Target, the cyanobacterial (Cyanophyceae) methylmalonic aciduria and homocystinuria type D protein: MLFSKVDRLDRIVNRGENMQCTVHTPNAYLCTHQAALLPDWQQPVASVLVVLQPCPISLFDRTTETEVYKDLLRQQFLQFGESIVRLLQRQSHHATRFDPRTGLPIDATAGTLRLHDVAVVRSLLGYDTLDCGGCLTIVHPQWQGAVYPATLLSSAPPVTVERAMQQVENVVLASGR

Starting minibinder, 68 residues: MPPSRAEFSEQFVRFAAQQVRLFRDDPRSGADRISREELKALARRVLGDAPRRTRRRIRRLLRLLDAI

Predicted complex (target, then binder):
Amino acid sequence: MLFSKVDRLDRIVNRGENMQCTVHTPNAYLCTHQAALLPDWQQPVASVLVVLQPCPISLFDRTTETEVYKDLLRQQFLQFGESIVRLLQRQSHHATRFDPRTGLPIDATAGTLRLHDVAVVRSLLGYDTLDCGGCLTIVHPQWQGAVYPATLLSSAPPVTVERAMQQVENVVLASGR
Amino acid sequence: MPPSRAEFSEQFVRFAAQQVRLFRDDPRSGADRISREELKALARRVLGDAPRRTRRRIRRLLRLLDAI
């Protein structure tokens, strides 16, 4: 089937549940610390996929309610990211999700260093952060603190990661009919 | 605008329904795919916060998870 660019349907159908997904080249920190994050990768990180998911409440505070929402959003990222990792690996690229709970890679051997999603967002997207009782949180321009960040790294170039992400989104859209 | 609680619980129901289909159609999972028991635990927690109509759908999902 030919790739369908139904942009008007994407705006309508995906409203309200959409992830904000952006693909970037790695910052200096990721390039410098790759071996400590991903000791078995044979190729350099070439792409950083940042996934931001909105939430009905601010995630600044750690309460029973916010922990439920974080658990759900973590699981949604892990599933979405799994599909992307599978596609990229079939194309002979390194790819891994980083668990937002631990900062460790899920689809690759863990190193000694943990990735901090908030720091990635601050560096690559330039969003403000707040220190809320010893932890950093994102201040999103539209959602404020009601946002859950997650990161996926790949040796694939950005256009390849964007294509894989588009393919996963199209499958989700079709099955939601 | 961020989702309302009602919209978010509907988002959960769609996610969970997809997971049920995956458990039935592809029982082999990666090491970090949500387990059936983790999904049930999450469903029970969302159930407490969900509006009445969404609670019925979550209870149905819990019954389906018990059947597989």

The site centres on a target helix carrying Val68, Tyr69 and Leu72, with Glu65 at one end and Gln75, Gln76 and Gln79 further along. Beside it lies the target's Pro54–Pro56 stretch. The binder meets this surface with two helices and its loops.

Nothing here was measured: every structure and effect is a prediction. Each mutant is compared with the baseline, the best design so far. Edited residues are the binder's, and the residues they touch are the target's.

## Mutant 1

Pro3 to Ile edits the N-terminal loop, where the proline rests against Pro54 and Cys55. Predicted affinity is higher. Ile3 keeps both contacts and adds Pro56, so a branched hydrophobic side chain probably covers this patch better, even though some polar contacts elsewhere disappear. This becomes the baseline.

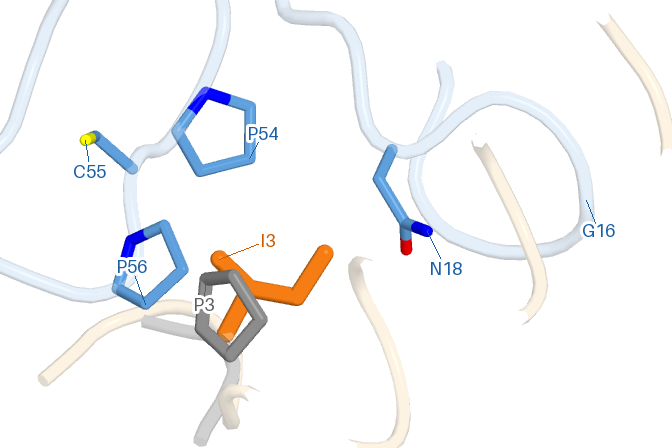
Pro3 to Ile near Pro54, Cys55 and Pro56, with the old side chain gray, the new one orange and target residues blue. These views use one predicted model apiece and draw its polar contacts as dashes; a bond that most other predictions lack is treated as absent in the text.

## Mutant 2

Phe15 to His and Arg21 to Tyr both sit in helix 1. Phe15 lies against Gln75, Gln76 and Gln79, while Arg21 only grazes Ser175. Predicted binding is reduced. His15 keeps Gln76 and forms a backbone hydrogen bond with Gln79 but loses Gln75, and Tyr21 reaches Asp10. The smaller, more polar ring at 15 may be responsible.

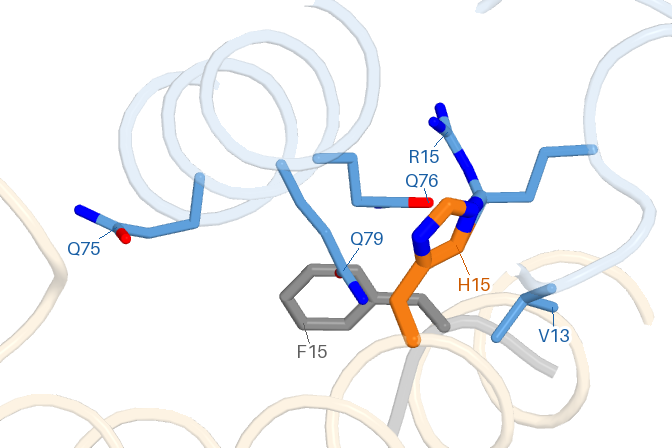
Phe15 to His beside Gln75, Gln76 and Gln79.

## Mutant 3

The edits are Ile3 to Met, Phe8 to Gln and Asp32 to Asn. Ile3 covers Pro54 through Pro56, Phe8 in helix 1 nestles among Pro56, Tyr69, Leu72 and Leu73, and loop residue Asp32 touches Ile106. The mutant underperforms badly in silico, with no reliable binding arrangement. A polar amide in the hydrophobic pocket at 8 is my main suspect.

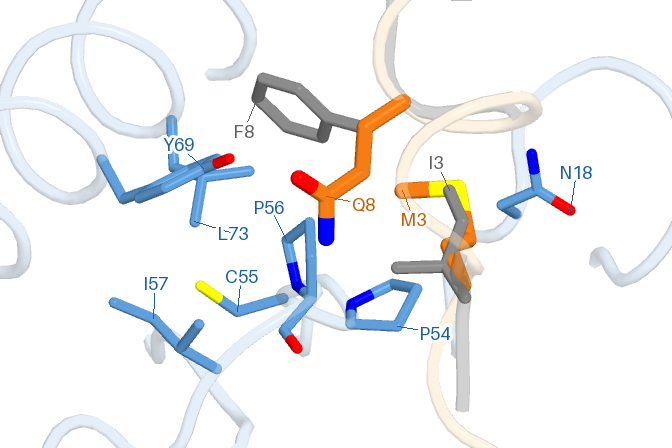
Phe8 to Gln and Ile3 to Met near Pro56, Tyr69 and Leu73, overlaid on the baseline's pose.

## Mutant 4

This combines Arg5 to Ala, Gln18 to Glu and Ile34 to Trp. In helix 1, Arg5 pairs with Glu65 and hydrogen-bonds to Tyr69, and Gln18 touches Gln79. Loop residue Ile34 meets Gln75. Predicted affinity is far lower, and the complex cannot be modelled with confidence. Removing the salt bridge could contribute, as could the added charge or bulk.

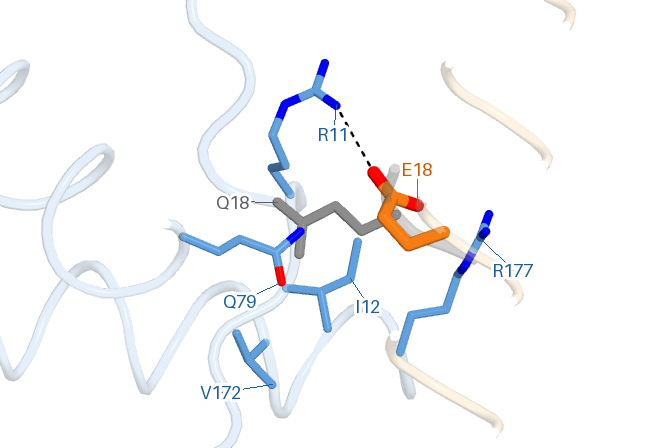
Gln18 to Glu near Gln79, Val172 and Arg177.

## Mutant 5

Met1 to Phe, Phe12 to Tyr and Arg33 to Ser come together. Terminal Met1 touches Pro56 and Ile57, Phe12 in helix 1 contacts Leu72, and Arg33 forms a salt bridge from its loop to Glu82. The mutant is predicted to bind more weakly. Phe1 adds Ser58 and Ala146, and Tyr12 keeps Leu72, but Ser33 hardly reaches Glu82. The lost charge pair may outweigh the gains.

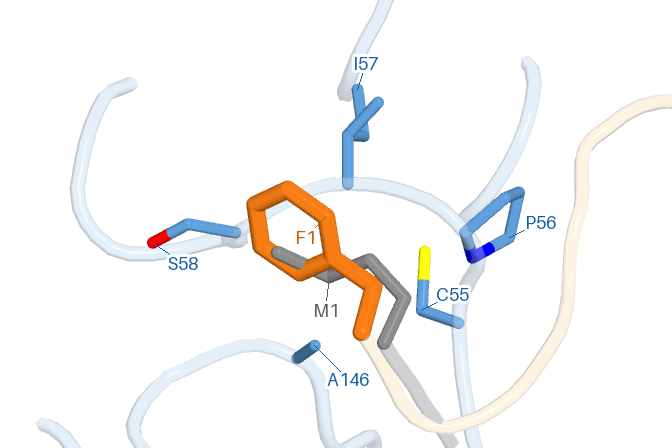
Met1 to Phe near Pro56, Ile57, Ser58 and Ala146.

## Mutant 6

Glu7 to Ala changes a helix 1 residue with no lasting target contact. Predicted binding is essentially unchanged. Alanine makes no contact either, which fits a position outside the interface. The baseline keeps Glu7.

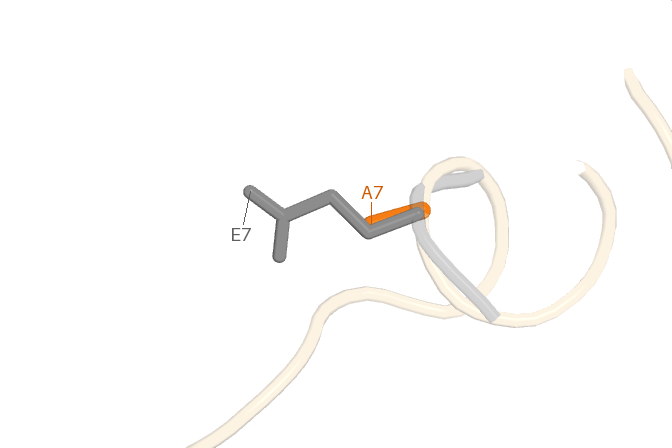
Glu7 to Ala, with no target residue close enough to draw.

## Mutant 7

The edits are Phe8 to Leu and Leu22 to Arg in helix 1, plus Val46 to Phe in helix 2. Phe8 occupies the pocket between Pro56 and Leu73, Leu22 has no steady partner, and Val46 touches Leu72. This mutant is predicted to bind much more tightly.

Leu8 gives up Leu73 but keeps Pro56, Tyr69 and Leu72. Phe46 spreads across Val68, Tyr69 and Leu72, while Arg22 hydrogen-bonds to Gln79 and forms a salt bridge with Glu82. Wider hydrophobic coverage and a new charge pair are plausible reasons, though no edit can claim the credit alone. All three enter the baseline.

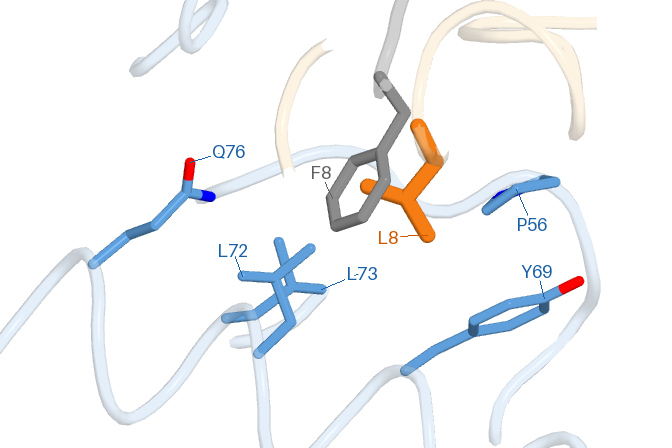
Phe8 to Leu among Pro56, Tyr69, Leu72 and Leu73.

## Mutant 8

Next come Phe15 to Tyr, Ile34 to Met and Phe46 to Leu. Phe15 touches Leu72, Gln75 and Gln79, Ile34 touches Gln75, and Phe46 spans Val68, Tyr69 and Leu72. Predicted binding is sharply reduced, and no dependable complex emerges. These edits look conservative, but a hydroxyl at 15 or a missing ring at 46 could disturb a close fit.

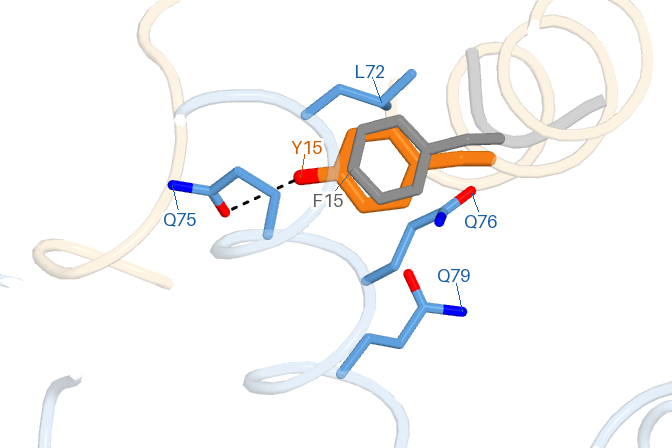
Phe15 to Tyr near Leu72, Gln75 and Gln79.

## Mutant 9

Pro2 to Ala is paired with Arg45 to Lys. Pro2, in the N-terminal loop, contacts Pro54 and Trp143. Arg45, in helix 2, touches Val68 and pairs with Asp71. Predicted affinity falls steeply. The binder shifts, Ala2 retains only Pro54, and Lys45 pairs with Glu65 instead. Phe15 also loses Gln75 and Gln79, suggesting a poorer fit beyond the edited sites.

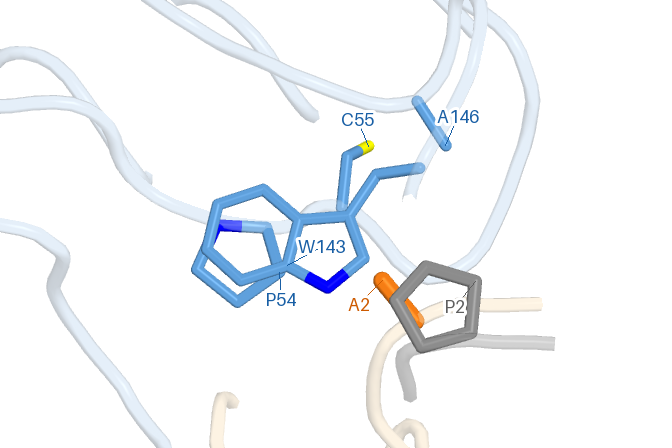
Pro2 to Ala near Pro54 and Trp143.

## Mutant 10

Here the edits are Arg14 to His and Ile34 to His. Arg14, in helix 1, brushes Gly16, and Ile34 leans on Gln75. In silico, the mutant underperforms by a wide margin. His14 just skims Leu173, and His34 has no steady contact. The binder moves and its Asp32 loses Arg97 and Ile106, so Ile34 may help position this loop.

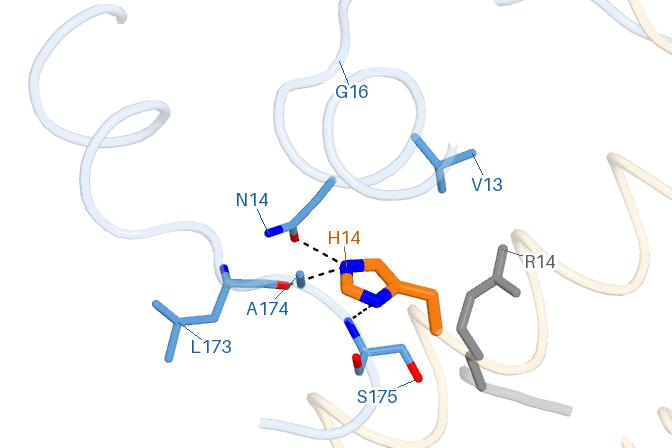
Arg14 to His near Gly16 and Leu173.

## Mutant 11

Arg5 to Trp replaces a residue that touches Pro56 and forms a salt bridge with Glu65. The design is predicted to bind far more weakly, with no trustworthy placement on the target. This single edit shows that the position matters, probably because a rigid, neutral ring cannot replace a flexible cation beside Glu65.

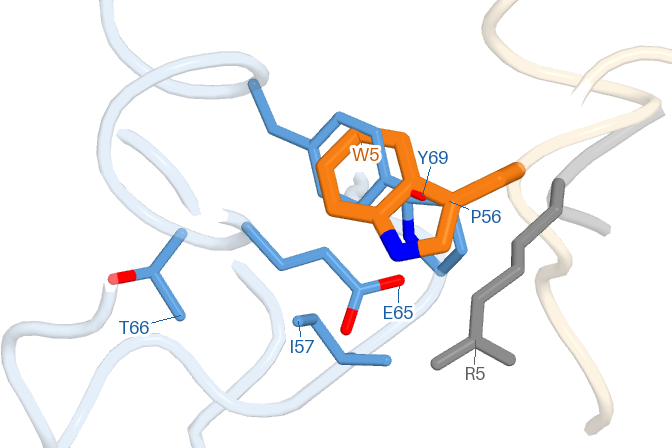
Arg5 to Trp near Pro56, Glu65 and Tyr69, overlaid on the baseline's pose.

## Mutant 12

This one carries Gln11 to Thr, Arg22 to Tyr and Arg33 to Tyr. Gln11, in helix 1, touches Glu17 and hydrogen-bonds to Gln76. Both arginines pair with Glu82, and Arg22 also bonds to Gln79. Predicted affinity is much lower. Thr11 keeps the Gln76 bond, but Tyr22 loses contact and Tyr33 lands by Glu67, Val68 and Asp71 as the binder shifts. Losing both links to Glu82 likely frees this end of the interface.

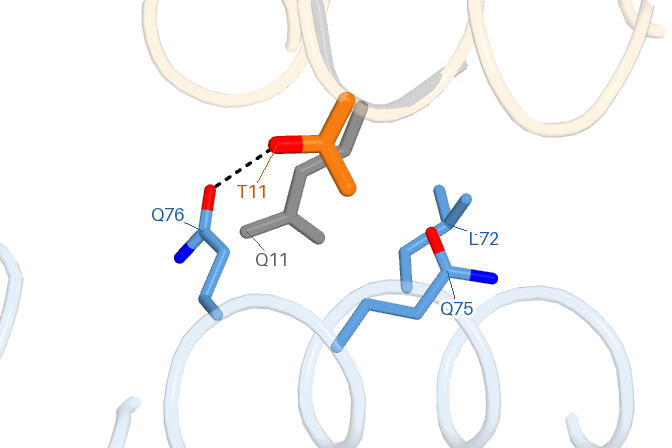
Gln11 to Thr near Leu72, Gln75 and Gln76, with the old binder overlaid on the new pose.

## Mutant 13

Leu8 to Trp comes with Leu42 to Ala. Leu8 contacts Pro56, Tyr69 and Leu72, and Leu42 reaches Leu72 from helix 2. Predicted binding is greatly reduced. Trp8 adds Leu73, but Ala42 loses contact and the binder moves. Extra bulk on one side of Leu72 apparently does not make up for a gap on the other.

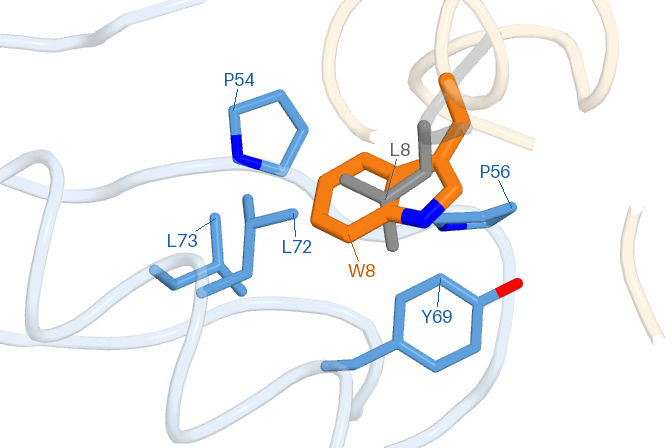
Leu8 to Trp among Pro56, Tyr69, Leu72 and Leu73.

## Mutant 14

The edits are Pro2 to Tyr and Asp49 to Trp. Pro2 touches Pro54 and Trp143, while Asp49, in helix 2, sits near the like-charged Glu65. The pair underperforms heavily in silico. Trp49 reaches Thr64, Glu65 and Val68, but Tyr2 holds nothing steadily. Losing the proline's contacts may be the cost, or tryptophan may be too bulky.

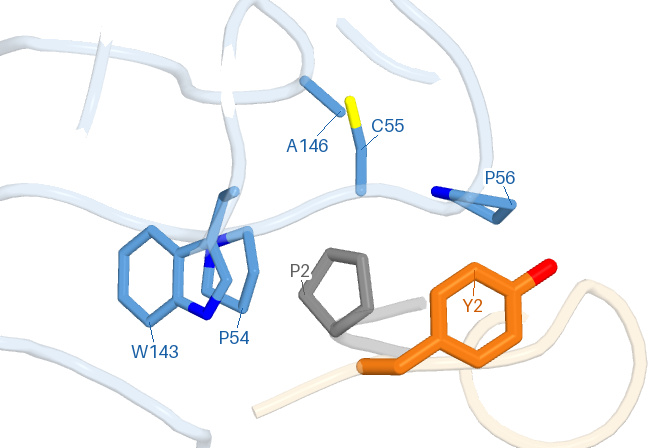
Pro2 to Tyr near Pro54, Trp143 and Ala146.

## Mutant 15

Arg33 to Phe changes the loop residue that pairs with Glu82. Predicted affinity drops sharply, and the binder's position becomes uncertain. With only one edit, the loss traces to position 33. Serine and tyrosine here also appeared in weaker-predicted mutants, consistent with a need for positive charge.

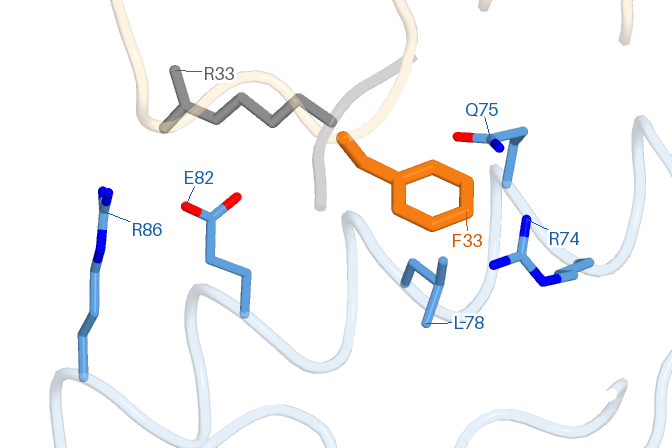
Arg33 to Phe near Glu82 and Arg86, overlaid on the baseline's pose.

## Mutant 16

Arg45 to Ala and Asp49 to Leu sit a turn apart in helix 2. Arg45 touches Val68 and pairs with Asp71, and Asp49 lies close to Glu65. Predicted binding is improved. Ala45 keeps Val68, while Leu49 contacts Glu65, Val68 and Tyr69. Trading repulsion for hydrophobic contact probably more than repays the lost salt bridge, although the edits are not tested separately. Both join the baseline.

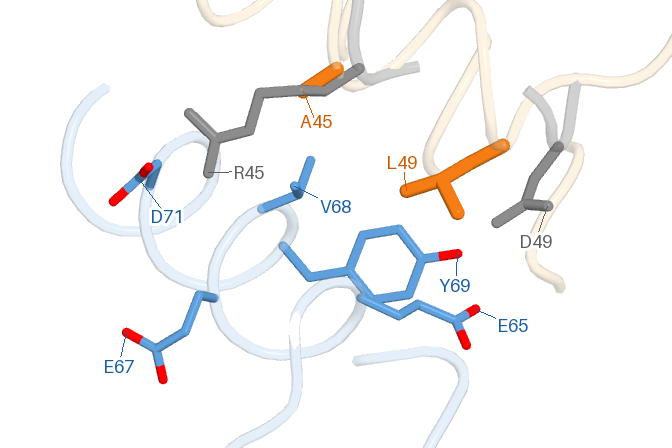
Asp49 to Leu and Arg45 to Ala near Glu65, Val68, Tyr69 and Asp71.

## Mutant 17

Ile34 to Met and Ala45 to Tyr replace residues touching Gln75 and Val68, respectively. The mutant is predicted to bind much more weakly. Met34 keeps Gln75 and adds a backbone hydrogen bond, and Tyr45 adds Tyr69. However, the binder's Phe46 loses Val68 and its Leu42 loses Asp71. Tyrosine may crowd its neighbours, but the contacts do not clearly explain so large a drop.

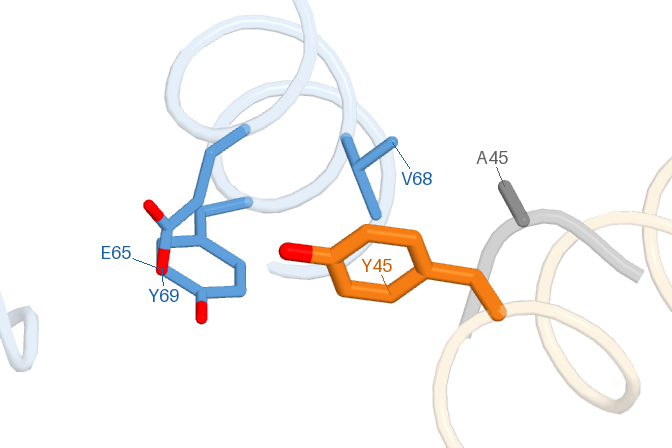
Ala45 to Tyr near Glu65, Val68 and Tyr69.

## What this target wants

The best design is mutant 16, which combines Ile3, Leu8, Arg22, Ala45, Phe46 and Leu49. Its interface is modelled with confidence, and its predicted affinity is far higher than the starting design's.

Final sequence: MPISRAELSEQFVRFAAQQVRRFRDDPRSGADRISREELKALARAFLGLAPRRTRRRIRRLLRLLDAI

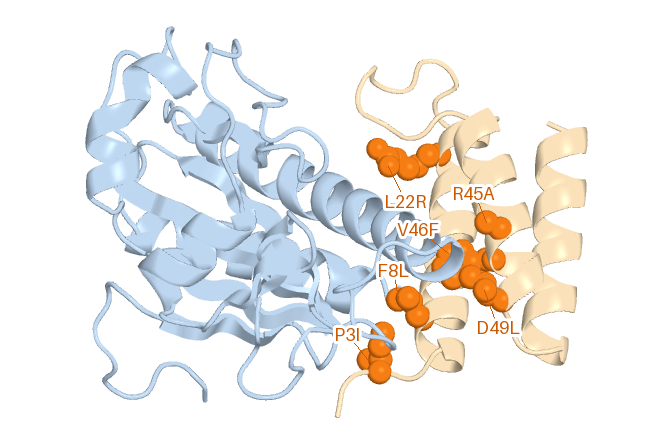
The final complex, with the target pale blue, the binder pale orange and side chains that differ from the start as orange spheres.

The predictions favor a hydrophobic centre over the target's Val68, Tyr69 and Leu72, supplied by the binder's Leu8, Phe12, Phe15, Leu42, Phe46 and Leu49, with a small residue at 45. Ile3 extends this coverage to the target's Pro54–Pro56 stretch. At the edges, they favor binder arginines at 5, facing Glu65, and at 22 and 33, facing Glu82, while binder glutamines 11, 18 and 19 hydrogen-bond to the target's Gln76 and Gln79.

The clearest thing to avoid is an aromatic replacement for Arg5 or Arg33. Evidence from combined edits also argues against polar groups at binder positions 8 and 15, an acid at 49, a bulky ring at 45, and replacing Pro2 or Ile34.